Student: One methionine on a target helix sits amid several binder side chains. The target is a DDE superfamily endonuclease from Paenibacillus, and the binder is a nanobody.

Target sequence: MLPAMSYVLRHSVTGEIAACLQKNNYDLDYYGIRQWDSEQEAQEQKAMFLEQIGHDDEHRWLVLHLDESRVKLGNVKLKNDPARRLIMHPEGTLEGRLP

Starting binder: EVQLVESGGGLVQPGRSLTLSCAASGFTVSSYAMGWYRQAPGKQRELVAAIGDGGTNYADSVKGRFTISRDNAKNSIYLQMNSLRPEDTALYYCAALEIRGNTLKTYWGQGTQVTVSS

Co-folded model of the target and the binder:
């Protein structure tokens, strides 16, 4: 079975992975990485999405393939805390941090 | 029902200006991120400008020439296009992004044609 892959946004300067408040299938809030199923949708929706969640440097946010296990790990490091940021370092290490 | 209706397109000479309008119904423009996209024949649709809670964003090819704005009283967004070039010729679409749970949905207008030619 091939691993599932998602498209996410990574900031080219800071390494931040875009996360936002979302709702699960039971209409409960959670804070997690924003995922797209295709690169085409991610690229098309990126600018409006970033403007909606308050990022003003759209050109620095790049679409990145990330497998589902890495997305799950990143969400664990965010601890469902909207104050946290998820950083992916150049070597691929994921770090949840408070600003 | 969400509807977006563009207007203001036309034929203009290079170096001139044009204002596009997008009237929205079925939602409040201040509640959604909105944008202008364009599609030239044989090309993929591309972002021109976006507006939302974070501010505005522009494609590099239009920075300094185009301005997106929002008028909440008229439930509309606009694109002021200055210093038009033949490369700006395209069908211009208004778009609105709904973020609901895990899904993102883009609503599209029918488009308004802009042609820049001598």
């Amino acid at each position: 079975m091939l691993p599932a892959m998602s498209y996410v946004l990574r900031h080219s300067v800071t390494g931040e992975i875009a996360a936002c408040l979302q709702k699960n299938n039971y209409d409960l809030d959670y804070y997690g990485i924003r995922q797209w199923d295709s690169e085409q949708e991610a690229q098309e929706q990126k600018a409006m999405f970033l403007e909606q969640i308050g990022h003003d440097d759209e050109h620095r946010w790049l679409v990145l393939h990330l497998d589902e296990s890495r997305v799950k790990l990143g969400n664990v490091k965010l601890k469902n805390d909207p104050a946290r940021r998820l950083i992916m370092h150049p070597e691929g290490t994921l770090e949840g941090r408070l600003p | 029902e969400v509807q977006l209706v563009e207007s203001g397109g036309g034929l203009v000479q290079p170096g001139r200006s044009l204002t596009l309008s997008c009237a929205a119904s079925g939602f409040t423009v201040s509640s959604y991120a909105m944008g202008w996209y364009r599609q030239a024949p044989g090309k993929q649709r591309e972002l021109v400008a976006a507006i939302g809670d974070g501010g505005t964003n522009y494609a590099d090819s239009v920075k300094g020439r185009f301005t997106i704005s929002r008028d909440n009283a008229k439930n509309s967004i606009y694109l002021q296009m200055n210093s038009l070039r033949p490369e700006d010729t395209a069908l211009y679409y208004c778009a609105a992004l709904e973020i609901r749970g895990n899904t993102l949905k883009t609503y599209w207008g029918q488009g308004t044609q802009v042609t820049v030619s001598s």

How is that methionine held?

Tutor: It is the target's Met48, enclosed by the binder's Ala33, Tyr37, Ala50, Ala95 and Leu97, numbered sequentially rather than by an antibody scheme. CDR2 hydrogen-bonds to target Glu51 nearby, while CDR3 reaches target Arg34. All structures and outcomes here are computed, not measured. Each variant is compared with the best design so far, the template.

Student: Can G55H+T106F be regarded as beneficial for binding?

Tutor: No, it is predicted to be detrimental. In the template, CDR2's Gly55 backbone bonds to target Glu51, and CDR3's Thr106 to target Gln45. Phenylalanine lacks threonine's hydroxyl, but the variant has no reliable pose, and either edit could be responsible.

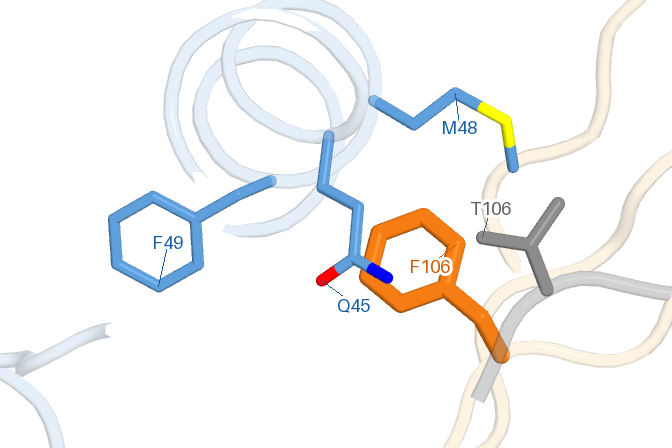
T106F near target Gln45, Met48 and Phe49, with the old side chain gray, the new one orange and target residues blue. Each close-up shows one of several predicted models, with close polar atoms joined by dashes; the text goes by what most predictions agree on, which may be fewer bonds.

Student: Would N102T strengthen the binder's grip?

Tutor: No, the predicted grip is far weaker. CDR3's Asn102 hydrogen-bonds to target Tyr30 and, through its backbone, to Arg34. The shorter, branched threonine may not suit the loop as it stands, though no dependable structure shows why.

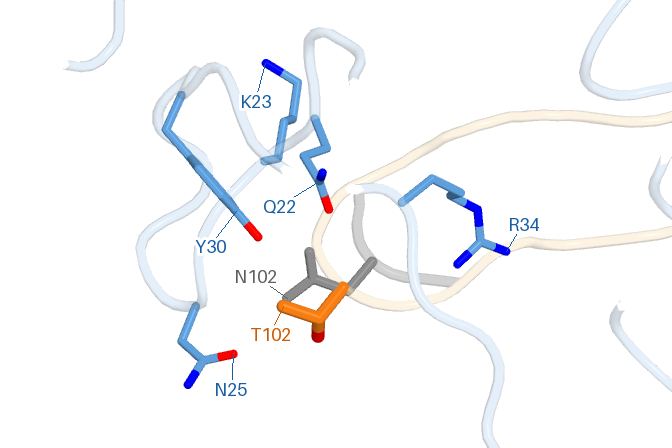
N102T beside target Asn25, Tyr30 and Arg34.

Student: Is it correct that G101S+N102T outperforms the template?

Tutor: Yes, it is predicted to bind better and becomes the template. In CDR3, Gly101 only grazed the target, whereas Ser101 makes backbone bonds to target Lys23 and Arg34. Thr102 trades asparagine's bonds for one to the backbone of target Asn24. Binder Asp53 also engages target Gln52, although packing on target Glu58 and Gln45 lessens. Since N102T alone fares badly, serine makes the difference here, perhaps by restraining the loop in a shape that suits threonine.

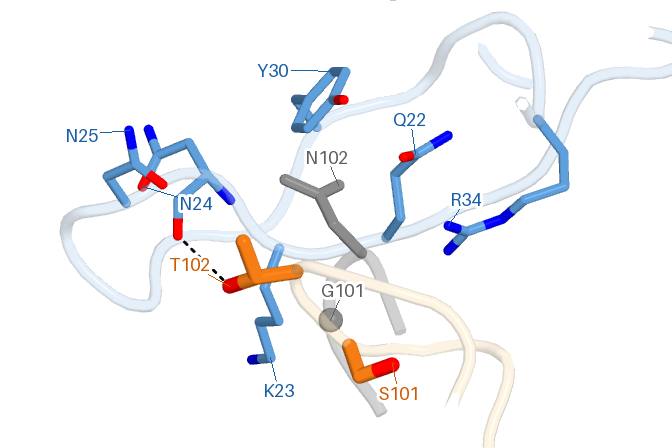
G101S+N102T beside target Lys23, Asn24, Tyr30 and Arg34.

Student: Does Y32D+T103Y tend to improve or spoil binding?

Tutor: It is expected to spoil it badly. CDR1's Tyr32 only brushes target Gln52, as CDR3's Thr103 does target Arg34. The variant cannot be placed with confidence, and those light contacts do not explain the loss.

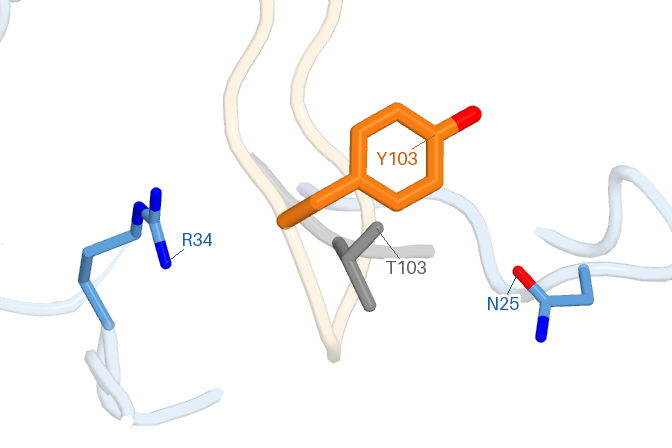
T103Y near target Asn25 and Arg34.

Student: Should Y32E+L97S bind worse than the template?

Tutor: Yes, far worse by prediction, with no settled pose. CDR3's Leu97 lies against target Gln45, Met48 and Phe49. A small polar serine would probably leave that greasy patch uncovered, but the new charge at binder position 32 may also matter.

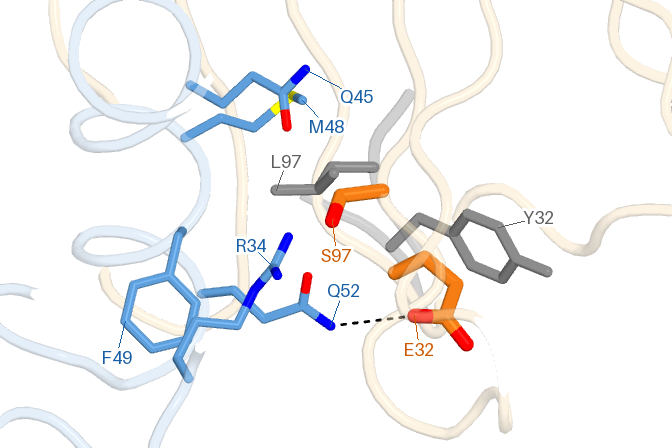
Y32E+L97S with target Gln45, Met48, Phe49 and Gln52.

Student: Is S101W+T103E beneficial for engaging the target?

Tutor: No, it is computed to be highly detrimental. Ser101 holds the CDR3 backbone against target Lys23 and Arg34, where tryptophan may be too bulky. Glutamate adds charge at the lightly touching binder position 103. No trustworthy pose emerges, and the two effects cannot be separated.

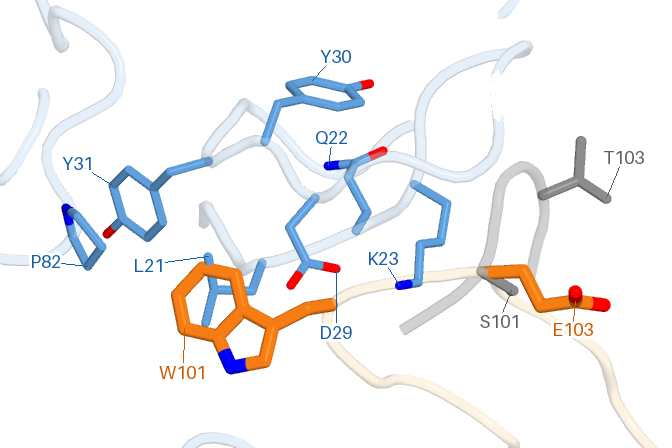
S101W+T103E laid onto the template's pose, near target Leu21, Gln22, Lys23 and Tyr30.

Student: Would A33S tighten the grip?

Tutor: No, it greatly weakens the modelled grip. CDR1's Ala33 nestles against target Met48 and Gln52. The serine variant has no convincing placement; plausibly its hydroxyl is costly to bury beside a nonpolar methionine.

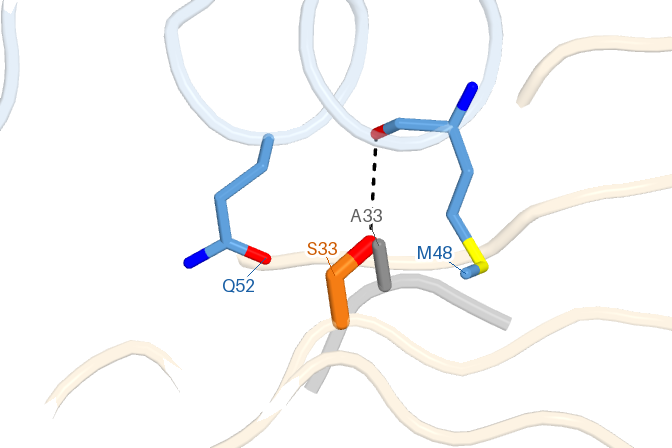
A33S beside target Met48 and Gln52.

Student: Is it fair to say E98N outperforms the template?

Tutor: Yes, by a large predicted margin, and it becomes the template. Neither residue at this CDR3 position touches the target steadily, so the effect looks indirect. Binder Arg100 and Thr102 gain bonds to the backbone of target Lys23, and Thr102 settles against target Asn25. Meanwhile binder Gly55 loses its bond to target Glu51, and Leu97 its packing on target Phe49. Removing the charge may let the loop sit more favorably.

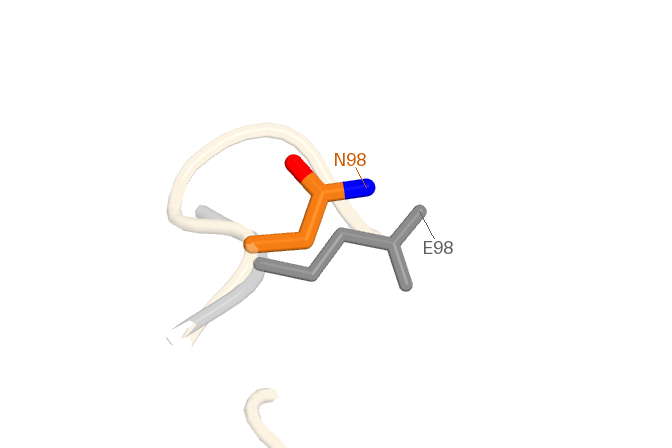
E98N, with no target residue close enough to draw.

Student: Does G54A+T102L improve binding or spoil it?

Tutor: It seems to do neither in the predictions, so the template stays. In CDR2, Ala54 keeps the backbone bond with target Glu51 and adds contact with the target's own Gly54. Leu102 loses threonine's bonds to target Lys23 and Asn24, yet still rests on Asn24 and Asn25 and keeps a backbone bond to Arg34. Gains and losses may cancel.

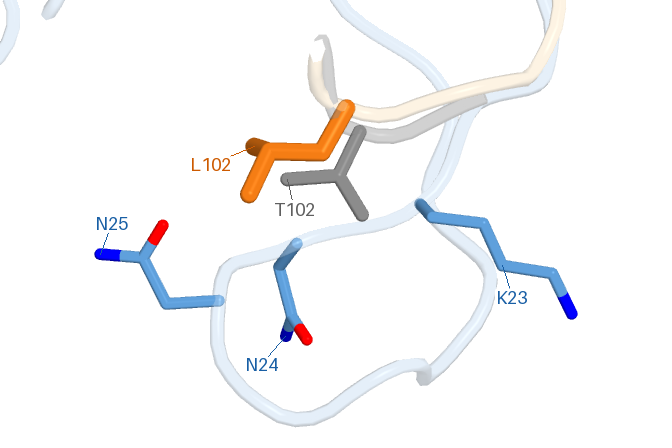
T102L against target Lys23, Asn24 and Asn25.

Student: Should we expect G55E to bind worse?

Tutor: Yes, it is predicted to bind worse. Binder Gly55 now only skims target Glu51. Glutamate there touches target Gly54 but brings negative charge close to target Glu51 and Asp56. Repulsion probably explains why binder Asp53 and Gly54 lose bonds to target Gln52 and Glu51, respectively.

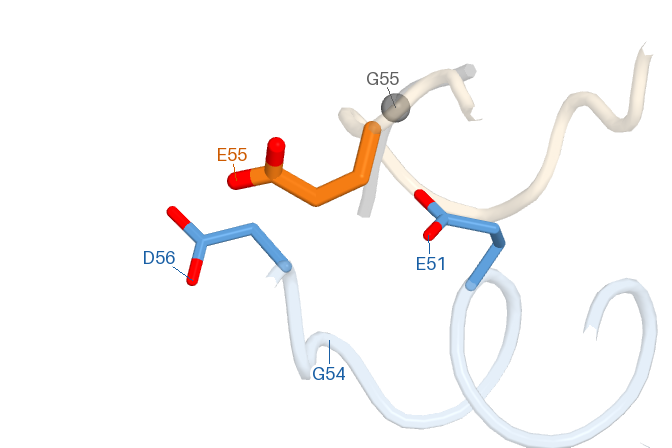
G55E near target Glu51, Gly54 and Asp56.

Student: Can G35V+I99Y be counted as beneficial?

Tutor: No, it is predicted to be very detrimental, leaving no credible pose. CDR1's Gly35 lies just within reach of target Met48. CDR3's Ile99 leans on target Phe49 and Gln52, with a backbone bond to Arg34. Both edits add bulk, so either could crowd the target helix.

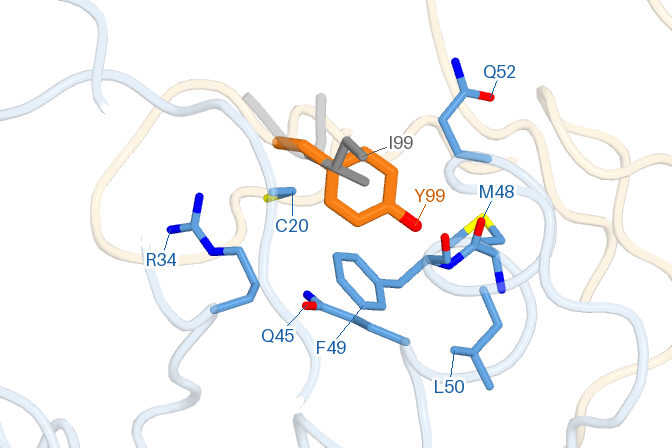
I99Y laid onto the template's pose, near target Arg34, Phe49 and Gln52.

Student: Would G35I+T103Q strengthen the hold on the target?

Tutor: No, the computed hold is much weaker, and the placement is uncertain. Isoleucine puts a branched side chain beside target Met48 where glycine has none, so crowding is plausible. However, binder Thr103, at the edge of target Arg34, changes too and may share the blame.

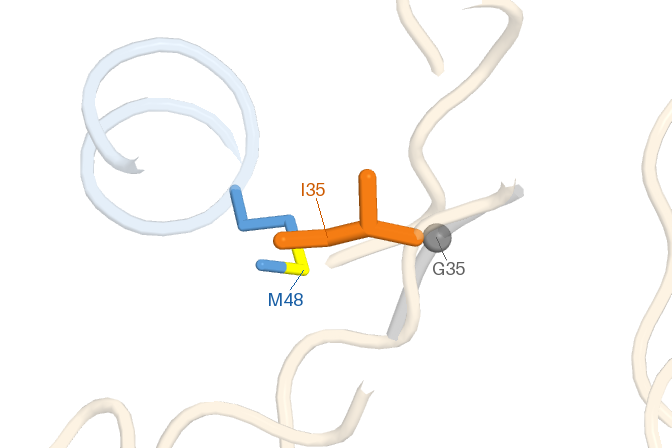
G35I laid onto the template's pose, beside target Met48.

Student: Does G52L+L104F outperform the template?

Tutor: No, it is predicted to underperform severely. CDR2's Gly52 sits lightly against target Glu51 and Gln52, while CDR3's Leu104 fits against target Arg34 and Trp36. Either larger residue might push the surfaces apart, but no firm pose shows which.

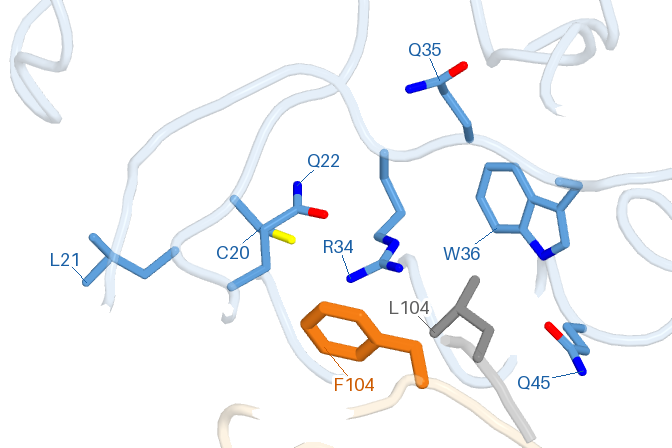
L104F laid onto the template's pose, near target Arg34, Trp36 and Gln45.

Student: Does A33L tend to help or spoil binding?

Tutor: It sharply spoils predicted binding, and no reliable complex results. Leucine is nonpolar like alanine but probably overfills the space by target Met48 and Gln52. Together with serine's result, this suggests room for little more than a methyl group.

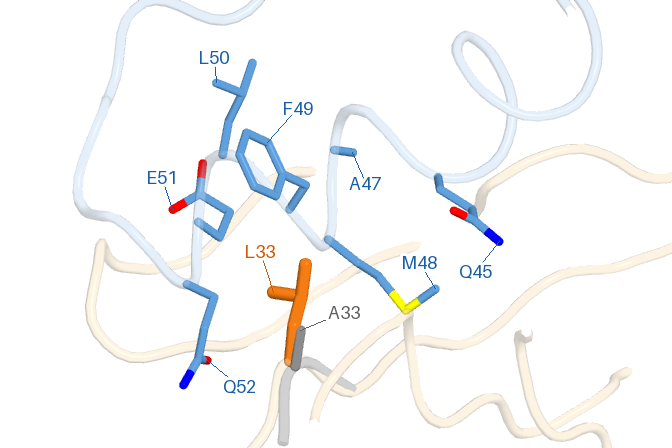
A33L laid onto the template's pose, near target Met48, Glu51 and Gln52.

Student: Should A95V bind worse than the template?

Tutor: Yes, it is expected to bind far worse. At the base of CDR3, valine touches target Met48 as alanine does. Binder Gly55 regains its bond to target Glu51, and Leu97 its contact with target Phe49. However, binder Ala50 leaves target Ala47, and binder Asp53 and Asn57 lose a backbone bond and packing, respectively, with Glu51. The extra bulk seems to shift the helix against CDR2.

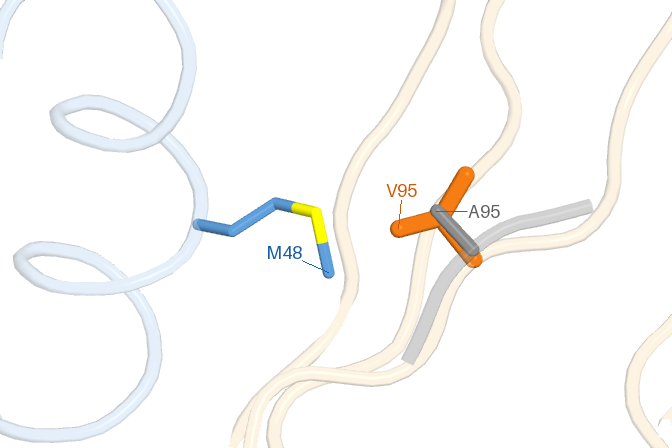
A95V against target Met48.

Student: Can G52N be regarded as beneficial?

Tutor: No, it is modelled as strongly detrimental, without a dependable pose. Glycine probably lets CDR2 approach target Glu51 and Gln52 closely, and a side chain may obstruct that. This also fits the variant containing G52L.

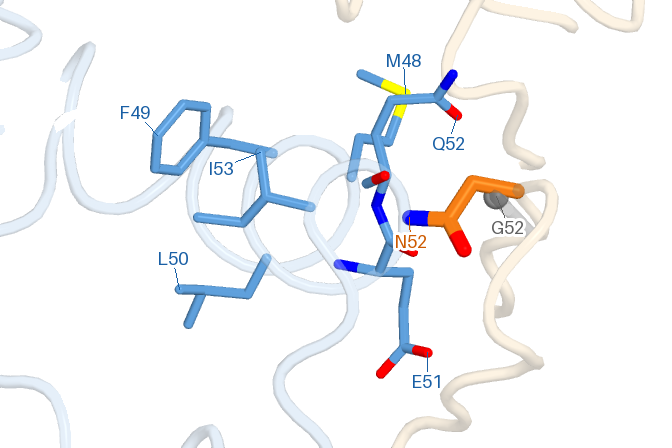
G52N laid onto the template's pose, near target Met48, Glu51 and Gln52.

Student: Which design comes out best overall?

Tutor: The one carrying E98N+G101S+N102T. It is predicted to bind far better than the start, with a confidently modelled interface.

Its sequence: EVQLVESGGGLVQPGRSLTLSCAASGFTVSSYAMGWYRQAPGKQRELVAAIGDGGTNYADSVKGRFTISRDNAKNSIYLQMNSLRPEDTALYYCAALNIRSTTLKTYWGQGTQVTVSS

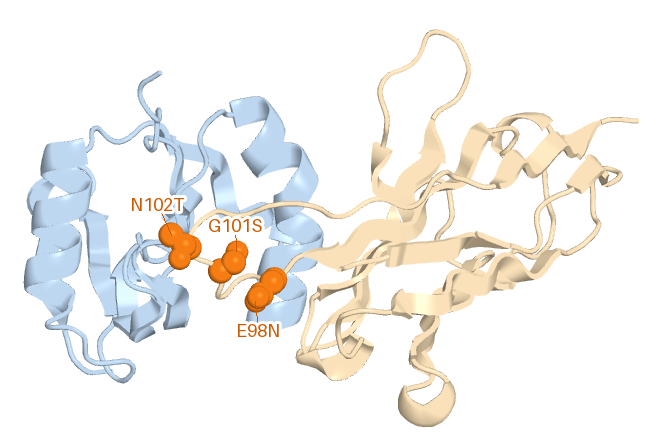
The final complex, with the target pale blue, the binder pale orange and the side chains changed by E98N+G101S+N102T as orange spheres.

Student: What does this target want from a binder?

Tutor: The predictions favor a snug, largely nonpolar pocket around target Met48, made by binder Ala33, Tyr37, Ala50, Ala95 and Leu97, with alanine preferred at 33 and 95. Beside it, framework Arg45 forms a salt bridge with target Glu44, and binder Trp108 rests against that same glutamate.

In CDR2, they favor glycine at 52, backbone bonds to target Glu51, and polar Asp53 and Asn57 bonding to target Gln52 and Glu58. In CDR3, the best design keeps nonpolar Ile99 and Leu104 against target Phe49 and Trp36, and Thr106's hydroxyl at target Gln45. Neutral Asn98 is favored, along with Ser101 paired with Thr102, in a loop that follows target Lys23 to Asn25 and bonds to Arg34.

The predictions argue against enlarging binder positions 33, 52 or 95, or placing negative charge at 55. Bulk at 35 and edits at 32 or 103 are suspect, though they appear only in pairs. Neighboring loop edits are best judged together, since threonine at 102 fares badly beside glycine and well beside serine.